Minibinder variants against an Actinomycetota transcriptional repressor

The binder covered the exposed edge of a β-sheet, a neighboring helix and the largely hydrophobic surface between them on a transcriptional repressor from unclassified Actinomycetota. Nothing here was measured: the structures were predicted, and every judgment of binding was drawn from them.

Target sequence: MSDNSRDALVVDAFERLGVPLTRQRRRVWEYFSTCARASTIAEAAAAVGSDGVGQATVYRTVALLNEMGLLVRVQTSHPEACYTAIGVGHTHPLVCHRCRKVVQFDGEGDLSVLERHLEATTGFSVYGHHLEVYGVCPACVAQAGTSVAGEAGEP

Starting binder: MRRRFRLSLPGLSFELVVDDSNVISVEAEDDPTVRQYEREDGLEIEIDFPNGRRIRLTFFRRN

Modelled complex:
């Protein structure tokens, strides 16, 4: 995992928008960017509370990071909204909707071309995209009580 | 005129087909179900494959 590269992502994003990257905002970003699972706001608040970051700050920071495209709201079986940090470079999350494990993968295709097409035909400015792939990880498949892992291999 | 956009992901390759009204369908070896949602902040497409995999693609509109 490229923790230094992920720090550069948040620094660059805040500088581009002229928004202060406070110590508290950086701590919230660090929590999500090092977590192997998609997390709720409540889980993040519990984790960073000992660092002097209050729940209201976590909520507002998550909203800000999501608006900036640095956090992705992902679909899971958890009743509360879950978020994961984007990866470095041209990566996208592969999410287990059962246990919320996230793996980044590199899968760029014609998305930039499609963005340009949508701009040309609709007239609105398209400034980016998110792509997520959802499935069930091998561990969760095995935990369902019958191990047929050799037959269920998907990347 | 319909436009075709290929997407290549690990273990999955398919084409997005966009018609003149910007309705998006998917051409893939499987027979996926496609849903398209207009949002205030953009356009969202969900693609459900028979093997249980889902792809969500969101394009963001500048405010």
């Amino acid at each position: 995992m490229s923790d230094n590269s992920r720090d550069a992502l948040v620094v660059d994003a805040f500088e581009r928008l002229g928004v202060p990257l406070t110590r508290q905002r950086r701590r919230v970003w660090e929590y999500f960017s090092t977590c192997a699972r998609a997390s709720t706001i409540a889980e993040a608040a519990a984790a960073v509370g000992s660092d002097g970051v209050g729940q209201a700050t976590v909520y507002r920071t998550v909203a800000l990071l999501n608006e900036m495209g640095l956090l992705v709201r992902v679909q899971t079986s958890h009743p509360e909204a879950c978020y994961t940090a984007i990866g470095v470079g041209h990566t996208h999350p592969l999410v287990c909707h059962r246990c919320r494990k996230v793996v980044q993968f590199d899968g760029e295709g014609d998305l930039s071309v499609l963005e340009r097409h949508l701009e040309a035909t609709t007239g609105f400015s398209v400034y980016g995209h998110h792509l997520e792939v959802y499935g069930v990880c091998p561990a969760c498949v095995a935990q369902a009580g019958t191990s047929v892992a050799g037959e269920a291999g998907e990347p | 005129m319909r436009r075709r956009f290929r997407l290549s992901l690990p273990g999955l390759s398919f084409e997005l087909v966009v018609d003149d009204s910007n309705v998006i369908s998917v051409e893939a070896e499987d027979d996926p179900t496609v849903r398209q949602y207009e949002r205030e902040d953009g356009l969202e497409i969900e693609i459900d494959f028979p093997n249980g995999r889902r792809i969500r693609l969101t394009f963001f509109r500048r405010n």

In the starting model, the binder's sixth strand paired with the target's sheet through backbone hydrogen bonds between S125 and Y134. Its first strand lay along the target from F105 to H117. Below, residues numbered up to 63 belong to the binder, and all higher numbers to the target.

1. D20→G changed a loop aspartate that had no steady contact with the target. The variant ranked better than the start and became the best design so far. The G20 backbone hydrogen-bonded to target H117 and binder L43 met L118, while V18 left H117 and N22 lost its bond to T121. Glycine's flexibility may have let the loop settle against the helix.

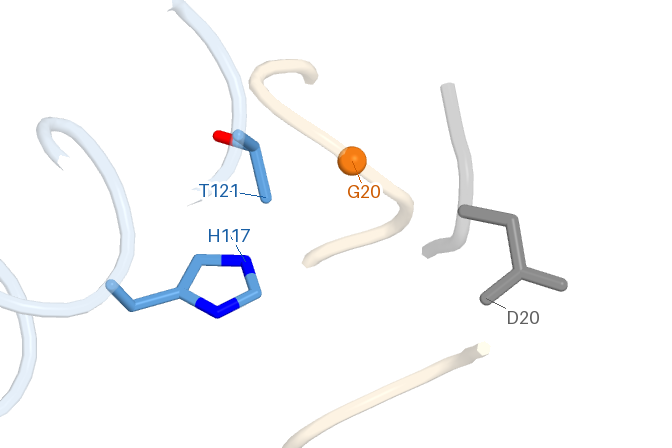
D20→G, with the old residue in gray, the new one in orange, and target H117 and T121 in blue. Here and below, any dashes link polar atoms that lie close in one sampled model; the text follows the consensus of the predictions, so the two can differ.

2. R4→P and F5→N altered the first strand, where R4 grazed target D110 and F5 lay against D110, V113, L114 and H117. The pair was computed to be unfavorable and was dropped. N5 only brushed L114, P4 made no lasting contact, and binder R6 lost its backbone bonds to D110. Proline may have distorted the strand, or the small polar asparagine may have covered the helix poorly.

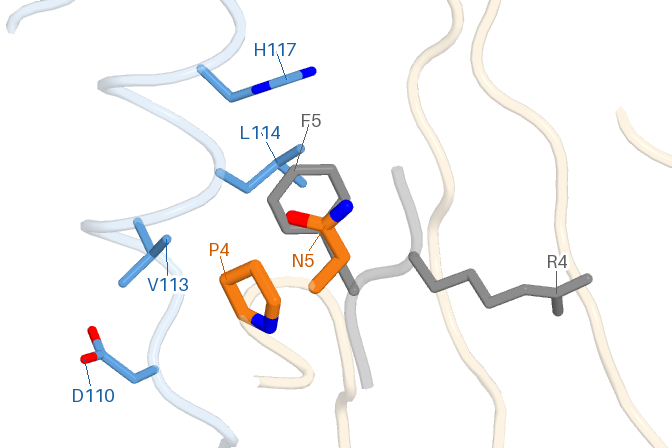
F5→N and R4→P with target D110, V113, L114 and H117.

3. L7→F replaced a leucine resting on target G109 and L111, and S21→G a serine that skimmed L118, T121 and T122. The modelled interface improved, and both mutations were kept. F7 contacted D110 and L111, G21 stayed marginal, and G20 gained a backbone bond to T121, although binder S8, I55 and L57 lost contacts. The larger ring, the looser loop or both could have helped.

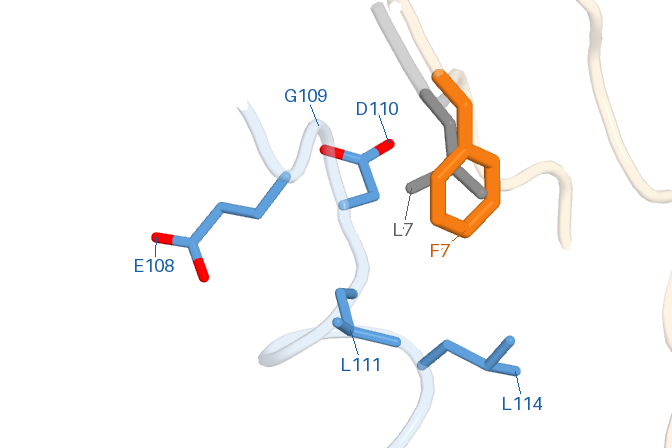
L7→F among target E108, G109, D110, L111 and L114.

4. R56→M and R62→E removed arginines from the sixth strand. R56 had formed a salt bridge with target E132 and hydrogen bonds to Y134 and the R73 backbone, while R62 paired with S125 and leaned on Y127. This variant ranked worse than the best design so far. E62 preserved its predecessor's contacts, whereas M56 kept the backbone pairing but otherwise only packed against E132 and Y134. The lost polar network was a plausible cause, though the charge reversal was not tested separately.

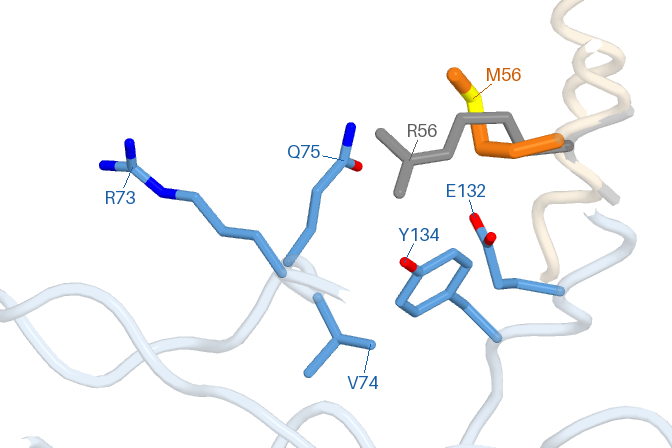
R56→M with target R73, Q75, E132 and Y134.

5. V18→Y and G52→F enlarged a valine that touched target L114 and a glycine that just reached Y134. The modelled interface deteriorated sharply. Y18 lay against H117 and F52 against V136, but the backbone bonds from G20 to H117 and between R6 and the D110 backbone disappeared. Either ring may have pushed the binder out of position.

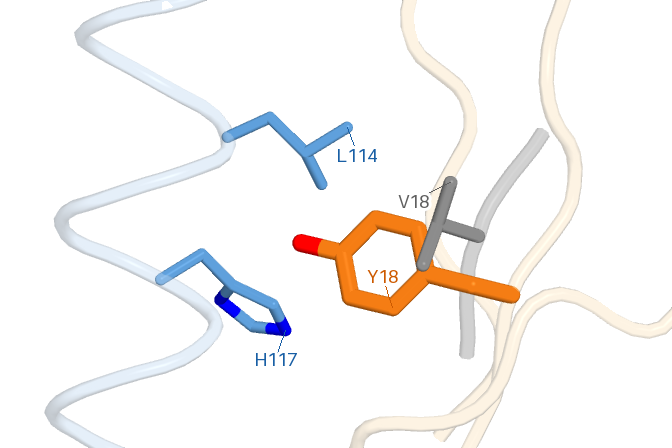
V18→Y beside target L114 and H117.

6. F5→M, made alone, exchanged the ring covering target D110, V113, L114 and H117 for a flexible chain. It was computed to be strongly unfavorable. Methionine still reached the helix residues but no longer D110, suggesting that hydrophobicity was insufficient here without a broad, flat ring.

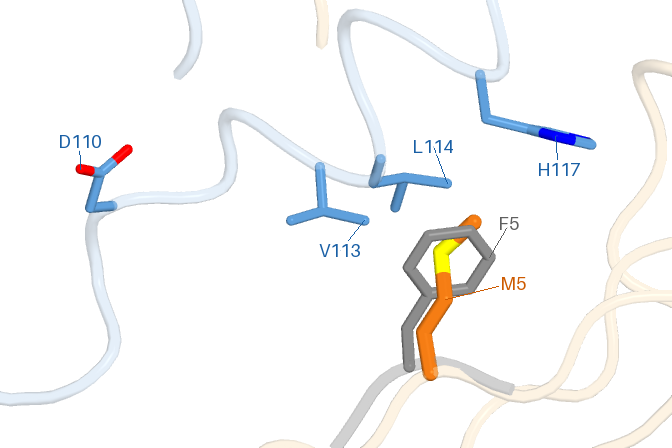
F5→M with target D110, V113, L114 and H117.

7. I55→V shortened a side chain in slight contact with target E132 and V133. The result ranked better and was carried forward. Valine touched them just as lightly, but binder L9 now packed against L131 and V133. The benefit was probably indirect, with the smaller residue leaving room for L9.

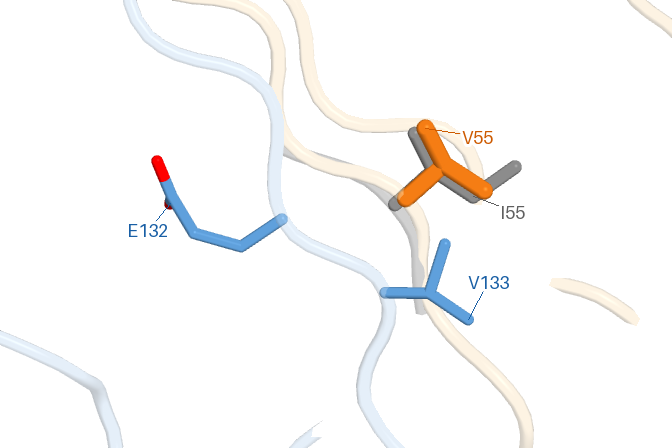
I55→V next to target E132 and V133.

8. L9→K was combined with R56→M. L9 had rested on target E108, L131 and V133, and R56 had bonded to R73, E132 and Y134. The combination ranked far worse. K9 turned toward D110 and the D106 backbone, M56 lacked the salt bridge, and binder R6 lost its bonds to D110. A charge probably suited the hydrophobic patch poorly, although the two mutations could not be separated.

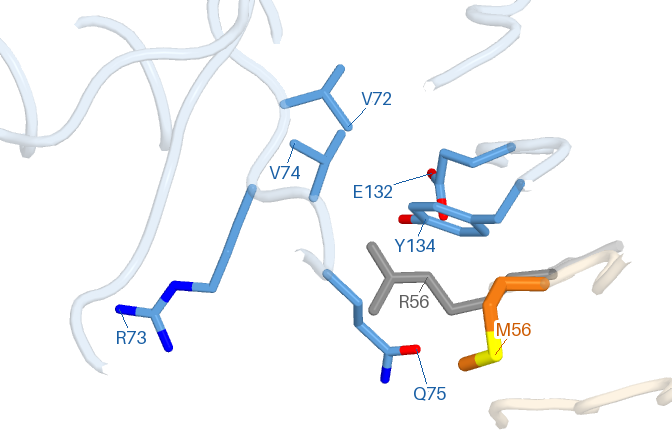
R56→M near target V72, R73, Q75, E132 and Y134.

9. R54→F and R61→F replaced an arginine that engaged target Q75 and Y134 and another that lay on F124. The ranking was essentially unchanged, and neither was adopted. F54 kept its backbone pairing with Y134, and F61 additionally reached V126, but Q75 lost its hydrogen bonds from binder positions 46 and 54. Added packing may have offset the polar losses.

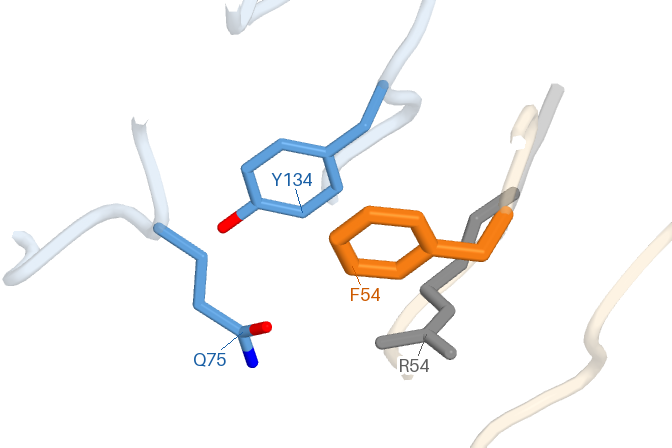
R54→F with target Q75 and Y134.

10. I45→M changed a residue without steady target contact, and R61→W the arginine on F124. Together they were computed to be neutral and were not kept. M45 remained out of contact, while W61 spanned F124 and V126. As with phenylalanine, reaching V126 brought no evident net benefit.

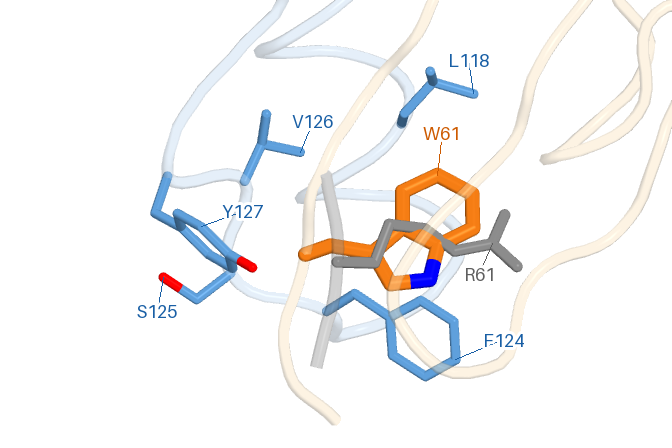
R61→W among target L118, F124, V126 and Y127.

11. F7→L restored the starting residue where phenylalanine touched target D110 and L111. The reversal ranked worse. Leucine returned to G109 and L111, and binder S8 regained a backbone bond to E108, but L9 shifted from E108 and V133 toward F105. This single mutation supported a contribution from F7 itself, perhaps through positioning L9.

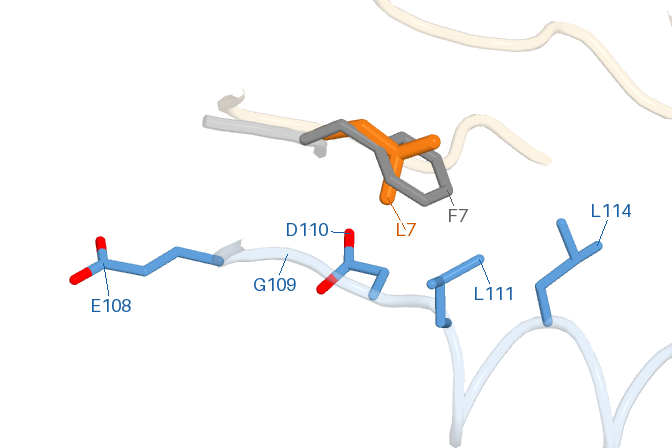
F7→L with target E108, G109, D110 and L111.

12. E46→S removed a hydrogen-bond partner of target Q75, and F59→R replaced a ring surrounded by L111, L114, E115, L118, V126 and H129. The modelled interface deteriorated greatly. S46 made no steady contact, and R59 lay outside that pocket, against H130 and bonded to N66 and the E67 backbone. The mostly nonpolar pocket probably disfavored a charge, though losing the Q75 bond may also have mattered.

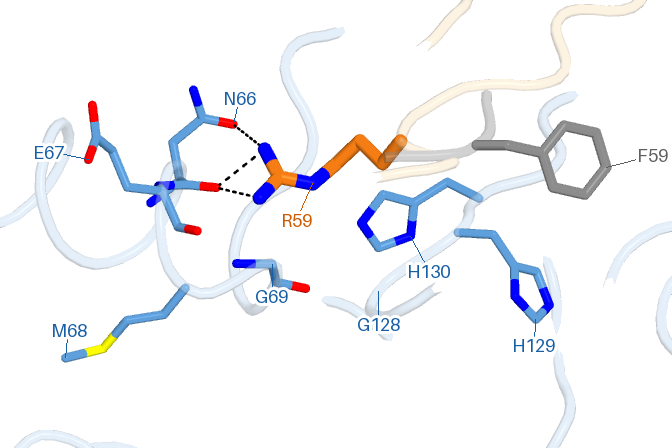
F59→R with target N66, E67, H129 and H130.

13. R53→K altered an arginine that only skirted target L94, V133, Y134 and G135. The variant ranked about level with the best design so far, so arginine stayed. Lysine brushed Y134 and G135, consistent with a peripheral site that accepted either positive side chain.

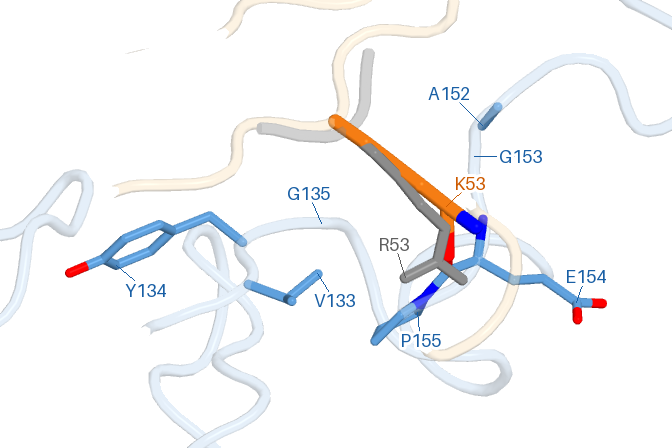
R53→K near target V133, Y134 and G135.

14. L9→Y and N63→Y replaced the leucine on target E108, L131 and V133 and the terminal asparagine on F124. They were computed to be unfavorable together. Y9 gained F105 and G107 but lost V133, and Y63 came away from the target. Tyrosine may have been too bulky or polar at position 9, or the lost terminal contact may have been responsible.

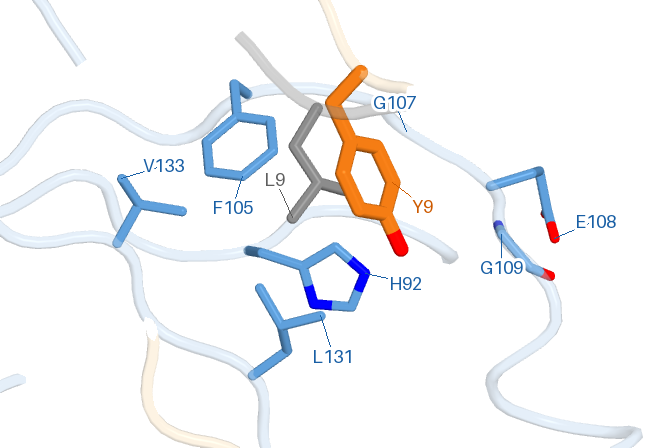
L9→Y among target F105, G107, E108, L131 and V133.

15. G42→E changed a glycine with no lasting target contact, and F59→L shrank the residue in the pocket lined by L111, L114, E115, L118, V126 and H129. The variant ranked better, and both mutations were retained. L59 kept only E115, while binder L57 regained L111 and L43 left L118. These contacts did not explain the gain, and neither mutation was tested alone.

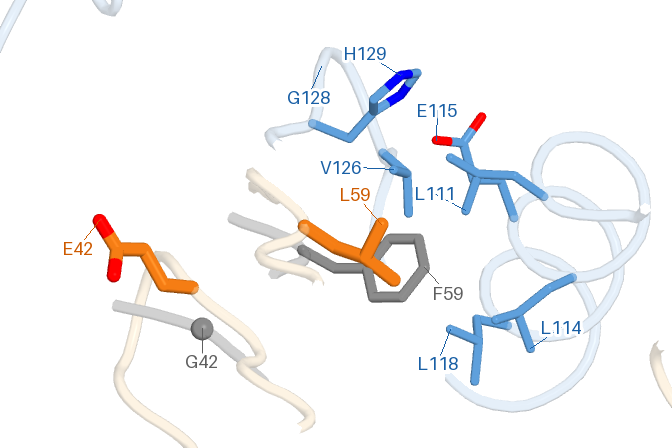
F59→L and G42→E with target L111, L114, E115, L118, V126 and H129.

16. F5→Y added a hydroxyl to the ring on target D110, V113, L114 and H117, and L43→M changed a leucine that now only grazed L118. The modelled interface held about steady, and the pair was not adopted. Y5 kept the ring's contacts and hydrogen-bonded to H117, and M43 reached L118, but binder R3 left H117 and F7 left D110. Preserving the aromatic ring probably made the exchange tolerable.

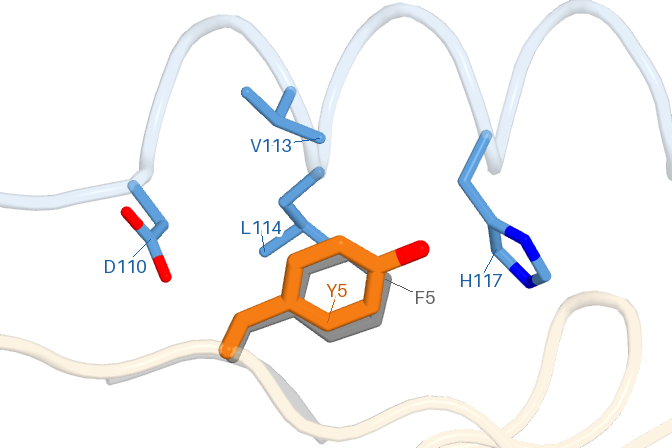
F5→Y with target D110, V113, L114 and H117.

The best design overall was variant 15, carrying L7→F, D20→G, S21→G, G42→E, I55→V and F59→L. It ranked far better than the start, and its interface was predicted with confidence.

Final binder: MRRRFRFSLPGLSFELVVDGGNVISVEAEDDPTVRQYEREDELEIEIDFPNGRRVRLTLFRRN

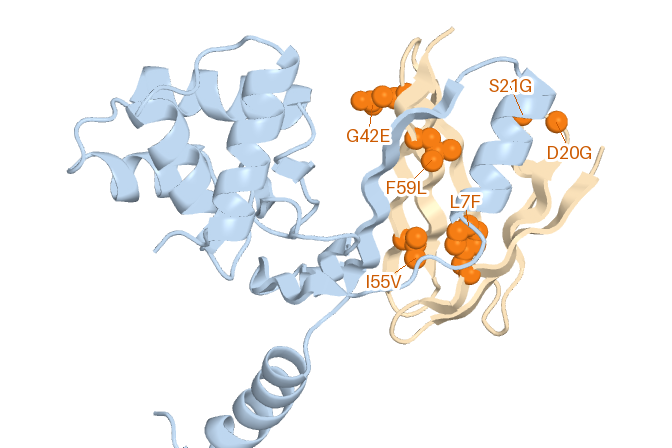
The final complex, with the target in pale blue, the binder in pale orange and the side chains that differ from the start as orange spheres.

The predictions favored a binder that extended the target's sheet through backbone bonds at positions 54, 56, 58, 60 and 62, while R6 held target D110. On the first strand they favored an aromatic ring at position 5 against the helix, phenylalanine over leucine at 7, and leucine at 9 against L131 and V133, apparently helped by valine at 55. They also favored glycine at 20 beside H117. Paired mutations pointed less firmly to arginine at 56 for target E132 and a hydrophobic residue at 59, and the evidence at position 9 likewise came from pairs.

The predictions disfavored removing the ring at 5. They also disfavored variants with a charge at 9 or 59, methionine at 56, proline at 4, or added rings at 18 and 52 or at 9 and 63, though none of those mutations was isolated. Aromatic residues at 54 and 61 offered no computed advantage, and extra contacts alone did not reliably signal a better design.